# Side-chain swaps in a minibinder against a DUF1428 protein

A binder for this site on the DUF1428 domain-containing protein from Bacillaceae faced two kinds of chemistry side by side. Hydrophobic side chains from helices, strands and a loop offered surface to bury, while nearby acids and amides would need new polar partners if they were shut off from water.

Target sequence: MAHLLVYLYKIKPEAKEKFLEISAKTNKKFQEYGGVTEQIFKLSPSSKNYGISLIPEKLDVKEDEELWIGLLHFQSEEHVRITMEDFDSDKEVNELLNEFVAHVAPLDHILFGEFVSEHTTIKR

Starting minibinder, 67 residues: SLTESEQIDARYDRQMKALKEKLAALKERLKHAGGAEAKEIEEQIIKVRQEQMNLFRKYQREQRRAN

This is the structural model for those sequences.
Amino acid sequence: MAHLLVYLYKIKPEAKEKFLEISAKTNKKFQEYGGVTEQIFKLSPSSKNYGISLIPEKLDVKEDEELWIGLLHFQSEEHVRITMEDFDSDKEVNELLNEFVAHVAPLDHILFGEFVSEHTTIKR
Amino acid sequence: SLTESEQIDARYDRQMKALKEKLAALKERLKHAGGAEAKEIEEQIIKVRQEQMNLFRKYQREQRRAN
């Protein structure tokens, strides 16, 4: 079953350049270890609620912050495990993540969820 | 009794709480500091943020092993 790792980042605009720089470097490591890429998107300023709640309101995103999403698509739980074991043990990754919390955003401005694809979400 | 995963959770929660309290105290001190003292406190805040990230990464490795 496919696994989707979702990161939500609350980023101040002045940190955007550093955020993207670090993301490019960590993506080289994701590609090396798992052949995957964290796809990075900024929340559109023209987002419409379409009759449901807006993500920034629920996450307490401040007026001086932007919301970003990172998506990592894996083929299986095993693919996640193998990739992250190497990624989490890499010294350069450790240094990049320490740069992240020093200059981009503190850890409590990052939200994480791991989602599992169910080929049939409703059984008949 | 707690499983290994629950023990890892409990240790992480305790250690992260201590770092959050340290961070809050530093931020309070920063409100009343200027000049060289403020710069020193800001450097300490960065170090605590890095300690939080290192703790979080250790926690993730421990939980993956414990699964």
């Amino acid at each position: 079953m496919a696994h989707l790792l979702v990161y939500l980042y609350k980023i101040k605009p002045e940190a955007k350049e550093k955020f993207l720089e670090i993301s490019a470097k960590t993506n080289k490591k994701f590609q090396e270890y798992g052949g995957v890429t964290e796809q990075i998107f900024k929340l559109s300023p023209s987002s419409k609620n379409y009759g449901i709640s807006l993500i920034p309101e629920k996450l307490d995103v401040k007026e001086d912050e932007e919301l970003w999403i990172g998506l990592l698509h894996f083929q299986s739980e095993e693919h996640v495990r193998i990739t992250m074991e190497d990624f989490d043990s890499d010294k350069e990754v450790n240094e990049l993540l320490n740069e992240f919390v020093a200059h981009v955003a503190p850890l409590d401005h990052i939200l994480f969820g791991e989602f599992v694809s169910e080929h049939t979400t409703i059984k008949r | 009794s707690l499983t290994e995963s629950e023990q890892i959770d409990a240790r992480y929660d305790r250690q992260m709480k201590a770092l959050k309290e340290k961070l809050a105290a530093l931020k309070e001190r920063l409100k009343h500091a200027g000049g060289a003292e403020a710069k020193e406190i800001e450097e300490q805040i960065i170090k605590v943020r890095q300690e939080q990230m290192n703790l979080f990464r250790k926690y993730q490795r421990e939980q993956r092993r414990a699964n």

The structures and effects on binding described here were a prediction model's best guesses, presumably sensible but never measured.

The starting binder met the target with its second helix. Binder residues I46, R49, M53 and F56 lay along a hydrophobic stretch formed by target L97, V101, A102, P106 and L107. Binder Q50 and N54 hydrogen-bonded to target N98, and binder R57 and R64 formed salt bridges with target D88. Each step below made one or two swaps in the running best, which was at first the starting design, and was judged against it.

1. R49I was predicted to bind far more weakly. The binder's arginine had rested against target V101 and P106, and with isoleucine the binder could no longer be placed reliably. Hydrophobicity alone was apparently not enough for this patch, perhaps because a short, β-branched side chain fitted it poorly. The starting design remained the running best.

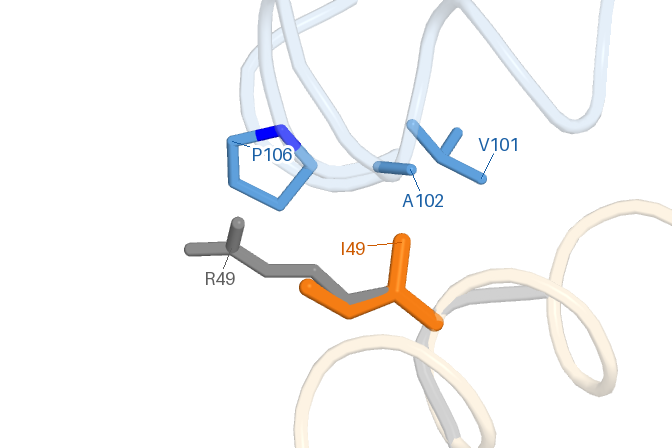
R49I laid onto the earlier design's pose near target V101, A102 and P106, with the old side chain in gray, the new one in orange and target residues in blue. Only one of the repeated predictions is pictured each time, with dashes for its possible hydrogen bonds; the text counts only contacts that most of the models share.

2. R49Y+Q60M was predicted to bind more tightly and became the running best. Binder Y49 covered target V101 and P106 as the arginine had, plausibly helped by the way aromatic rings stack against proline. Further along the helix, Q60 had grazed target D88, whereas M60 grazed target F112, a natural partner for methionine. The gain came despite the loss of the hydrogen bond from binder N54 to target N98, and neither swap could be credited alone.

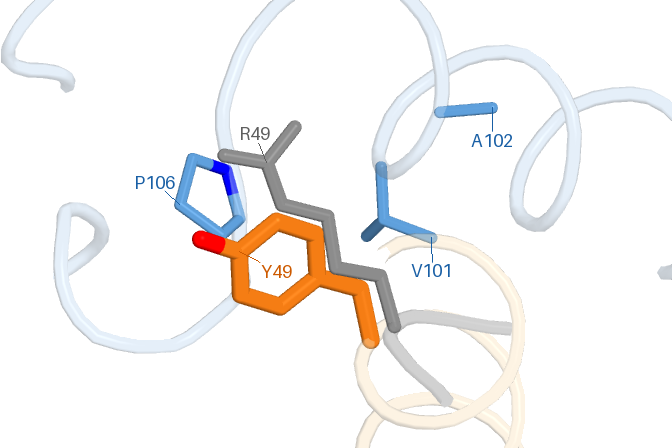
R49Y beside target V101, A102 and P106.

3. With F56W, predicted binding tightened again. The binder's phenylalanine had leaned on target L107, and the larger tryptophan reached both L107 and F112. Spanning the target's loop and strand probably buried more hydrophobic surface, enough to outweigh packing lost between binder M53 and target L97, and between binder R57 and target D88 and N94. W56 was carried forward.

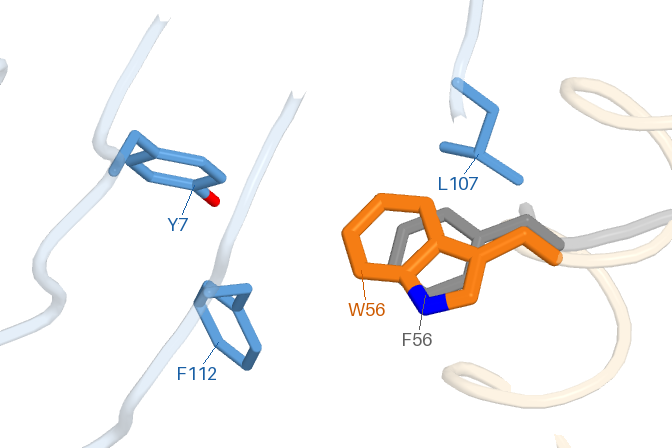
F56W with target Y7, L107 and F112.

4. Y49D gave a design predicted to bind more weakly, so the tyrosine stayed. Aspartate still touched target V101 and P106, and binder M53 gained contact with target L107. The likely cost was chemical: a carboxylate gives up water next to nonpolar side chains and receives no hydrogen bond in return.

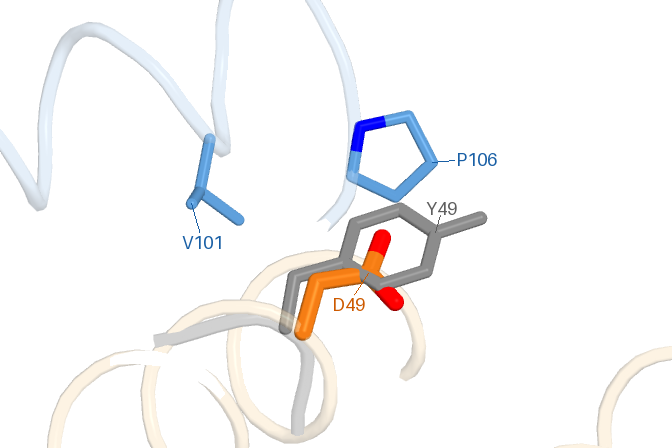
Y49D against target V101 and P106.

5. E21R+Y49D was also predicted to bind more weakly and was dropped. Position 21, on the binder's first helix, had no lasting contact with the target as either residue, while D49 and M53 behaved as in step 4. Reversing a charge away from the interface did not make up for the aspartate.

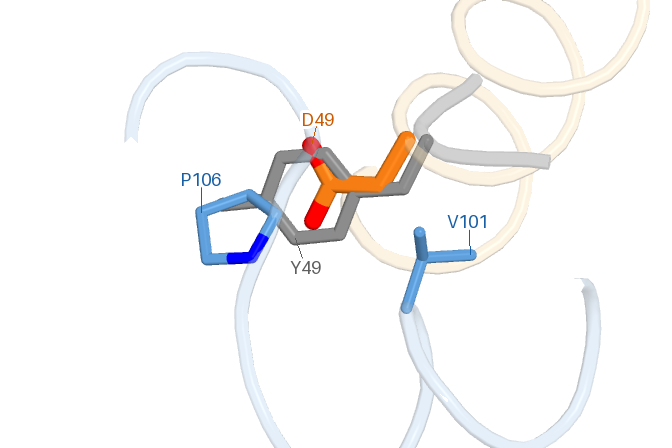
The Y49D swap of this pair, with target V101 and P106.

6. For Y12R+R57D, the prediction was far weaker binding, and neither swap was kept. Binder Y12, on the first helix, had only brushed target L107. Binder R57 had done much more, forming a salt bridge with target D88, hydrogen-bonding to the D88 backbone and to N94, and lying against L97. The variant had no dependable placement, but an acid facing D88 seemed the likelier culprit.

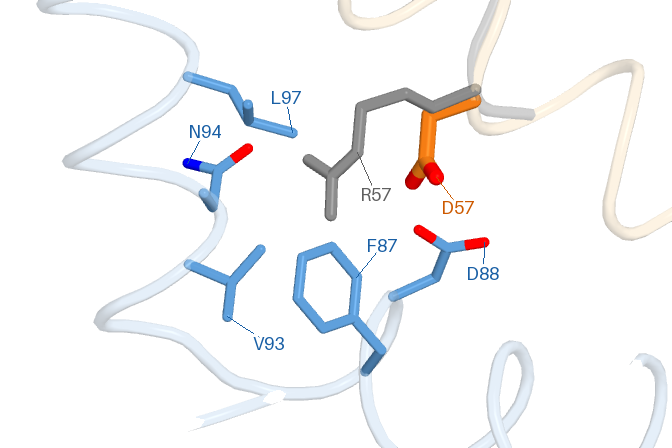
R57D overlaid on the earlier design's pose, among target F87, D88, V93, N94 and L97.

7. R64M, on its own, was predicted to bind far more weakly, and the arginine stayed. In the running best, binder R64 rested on target M84 and no longer showed its initial salt bridge. Methionine touched M84 too, and binder M53 and R57 regained packing with target L97 and D88, respectively. These contacts did not explain the drop, though positive charge may have mattered near this acidic part of the target.

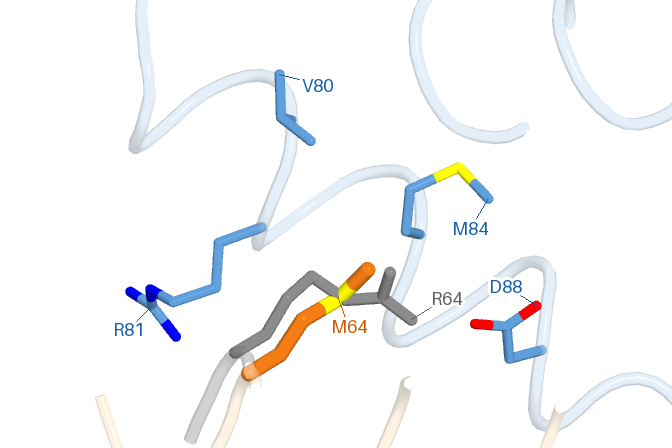
R64M near target V80, R81, M84 and D88.

8. Y49I+M53L led to much weaker predicted binding and was discarded. Binder Y49 and M53 had both pressed against target V101, with the tyrosine also covering P106, and the variant yielded no trustworthy complex. This echoed the isoleucine result of step 1, leaving the leucine's own effect unknown.

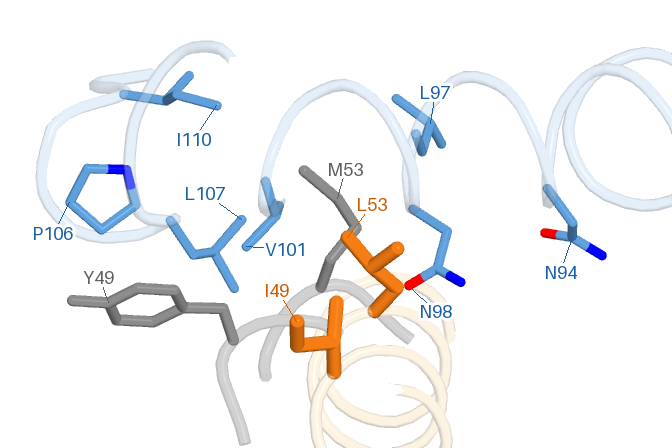
M53L and Y49I with target N94, L97, N98, V101, P106, L107 and I110.

9. R57K+R64K was predicted to bind far more weakly, so both arginines remained. Binder R57 had engaged target D88, N94 and L97, and R64 had met target M84, but the double-lysine variant could not be positioned with confidence. Since charge was preserved, the result suggested that at least one position relied on arginine's reach or its flat, hydrogen-bonding guanidinium group.

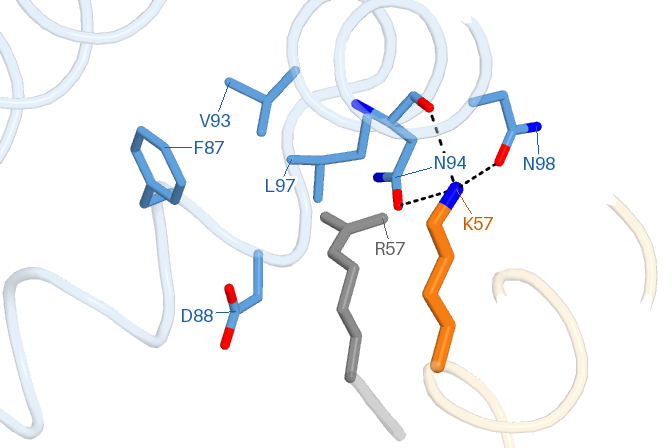
R57K among target F87, D88, V93, N94, L97 and N98.

10. N54F+Y59F was predicted to bind more tightly, and both swaps entered the running best. On the binder's second helix, N54 had only skimmed target N94 and N98, and Y59 had made no persistent contact. Neither phenylalanine touched the target steadily, so the contacts left the gain unexplained. One possibility was a steadier helix, since asparagine is a poor helix former.

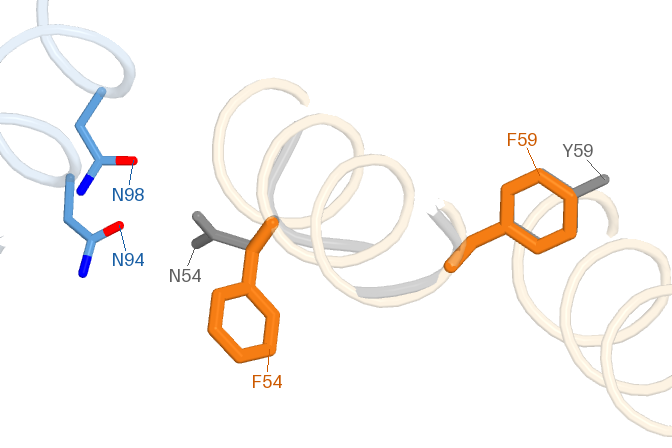
N54F and Y59F, shown with target N94 and N98.

11. R57K+R61Y weakened predicted binding sharply and was not adopted. Binder K57 kept the hydrogen bonds to the target's D88 backbone and N94 and lay against D88 and L97, but the salt bridge was gone. Binder R61 had rested on target E85, whereas Y61 found no steady partner, and binder R64 lost a contact it had by then made with target V80. Either swap could have loosened the hold on the target's acids.

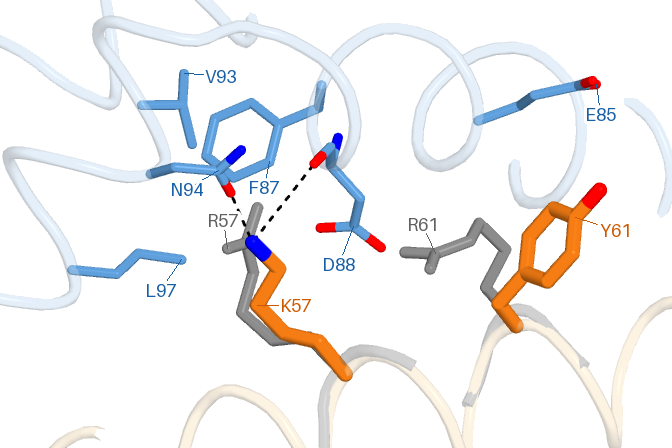
R57K and R61Y with target E85, F87, D88, V93, N94 and L97.

12. The Q50L+R65H variant was predicted to bind far more weakly, leaving the running best unchanged. Binder Q50 had hydrogen-bonded to the backbone of target N98 while touching N98 and V101, and binder R65 had formed a salt bridge with target E85. No reliable arrangement emerged for the variant. Leucine's side chain cannot hydrogen-bond and histidine is mostly neutral, so both swaps were plausible causes.

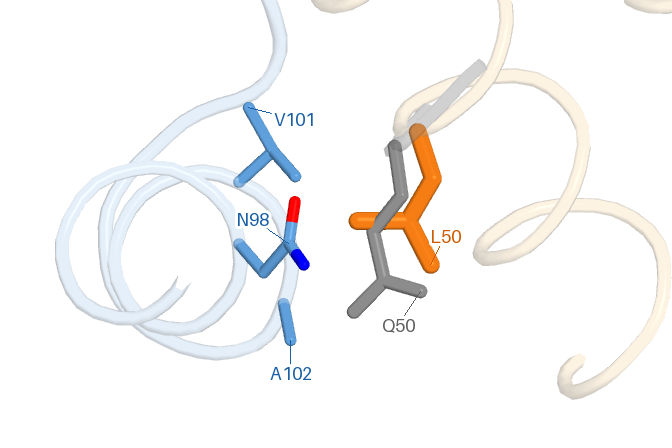
Q50L beside target N98, V101 and A102.

13. With R61L+R64N, binding was predicted to be far weaker, and the pair was set aside. The binder's R61 had contacted target E85, and its R64 had lain across target V80 and M84. The variant's placement was uncertain, but shorter, neutral side chains would presumably have sacrificed both reach and attraction to the target's acids.

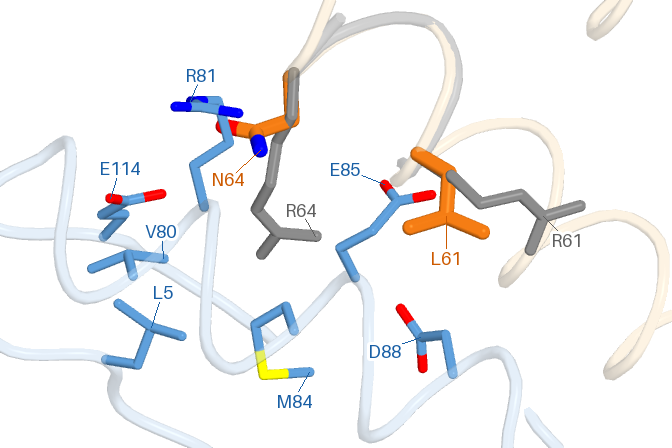
R64N and R61L laid onto the earlier design's pose, near target V80, R81, M84, E85, D88 and E114.

14. R57K+M60K was predicted to bind much more weakly and was rejected. Binder K57 touched target D88 and L97 and still hydrogen-bonded to N94, but lost both the salt bridge and the backbone hydrogen bond to D88. Binder K60 sat against target F112, as M60 did in the running best. The missing polar bonds, the new charge beside a hydrophobic patch, or both could have been responsible.

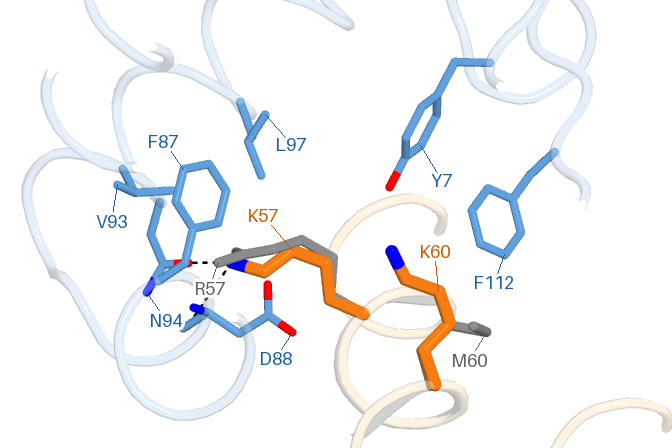
R57K and M60K with target Y7, F87, D88, V93, N94, L97 and F112.

15. Y49R+R64Y brought far weaker predicted binding and was not retained. Binder R49 took over the tyrosine's contacts with target V101 and P106. Binder Y64 left target M84, touched V80, R81 and E114, and hydrogen-bonded to E114, while binder R57 regained packing with target D88. The new contacts apparently could not offset losing the ring at 49, the arginine at 64, or both.

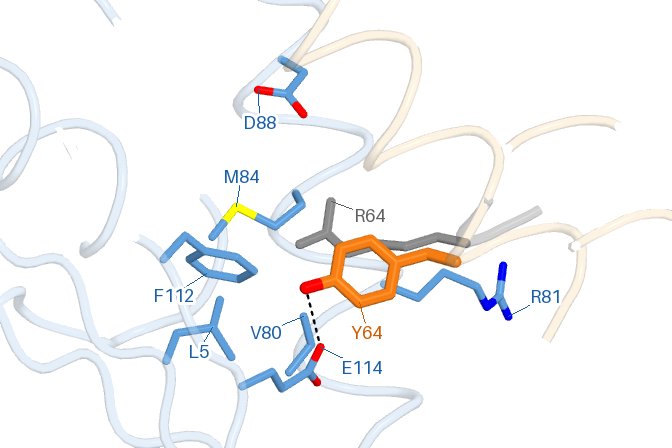
R64Y among target L5, V80, R81, M84, D88, F112 and E114.

16. R57I+R64S was predicted to bind far more weakly, and the running best stood. No credible complex was obtained. Isoleucine could not supply the polar bonds from binder R57 to target D88 and N94, and serine was probably too short to replace R64 against target V80 and M84.

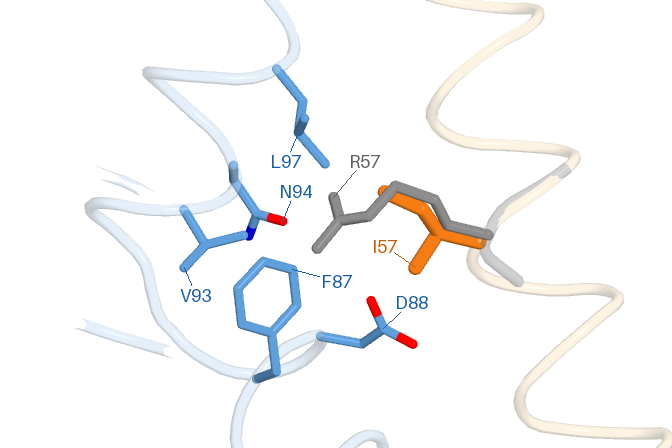
R57I superposed on the earlier design's pose, with target F87, D88, V93, N94 and L97.

17. M16S+R61L also came out much weaker in predicted binding and was dropped. Binder M16, on the first helix, had made only glancing contact with target L107, while binder R61 had rested on target E85. The variant could not be placed reliably. Losing a positive charge beside E85 would fit steps 11 and 13, although serine might also have destabilized the binder's fold.

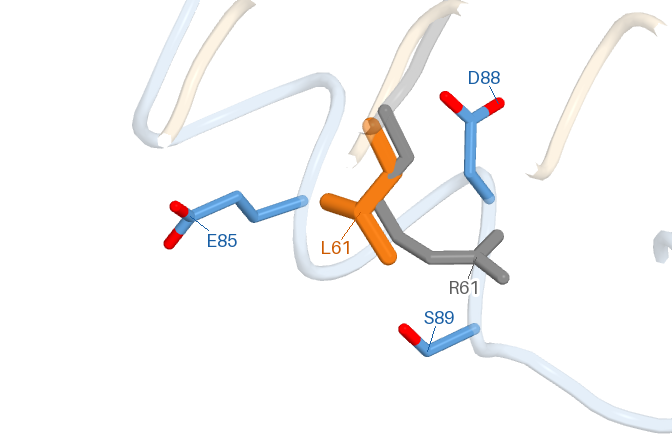
R61L near target E85, D88 and S89.

18. Q50V+K58E was predicted to bind more weakly and was not kept. Binder V50 still touched target N98 but lost glutamine's hydrogen bond to that residue's backbone and its contact with V101. Binder R64 also slipped off target V80. Position 58 had no steady contact before or after, so the losses at 50 offered the more direct explanation, though added negative charge might have hurt near an acidic site.

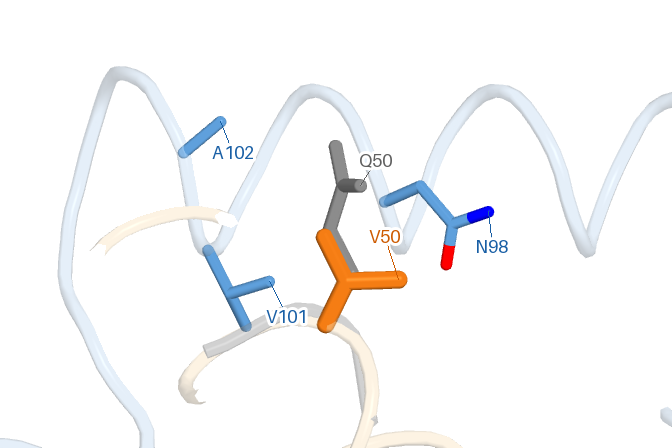
Q50V with target N98, V101 and A102.

The best design overall came from step 10 and carried R49Y+N54F+F56W+Y59F+Q60M. It was predicted to bind far more tightly than the starting design, with a confidently modelled interface.

Final sequence: SLTESEQIDARYDRQMKALKEKLAALKERLKHAGGAEAKEIEEQIIKVYQEQMFLWRKFMREQRRAN

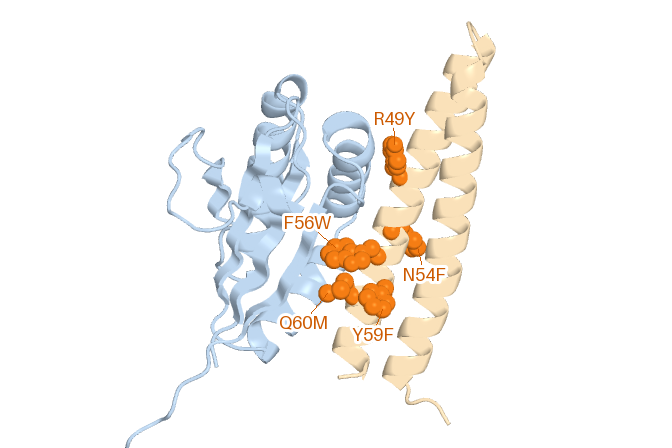
The whole final complex, with the target in pale blue, the binder in pale orange and side chains that differ from the start as orange spheres.

The predictions favored a single helix face that was largely hydrophobic at one end and rich in arginine at the other. On the hydrophobic side, they favored a large aromatic at binder position 56, where tryptophan spanned target L107 and F112 and gave the only gain traced to one swap. Tyrosine suited position 49, over target V101 and P106. Binder I46, Q52, M53 and M60 completed the cover of target A102, V101, L107 and F112, though none was tested alone.

Among the polar contacts, the predictions favored glutamine at binder position 50 for the target's N98 backbone, arginine at 57 for target D88 and N94, and arginine at 64 over target V80 and M84. Binder R61 and R65 flanked target E85. Every variant that replaced one of these four arginines was predicted to bind far more weakly, although only R64 was changed in isolation. The choices the predictions disfavored were isoleucine or aspartate at 49, methionine at 64 and, on the evidence of paired swaps, aliphatic residues at 50 and other replacements for those arginines, even lysine.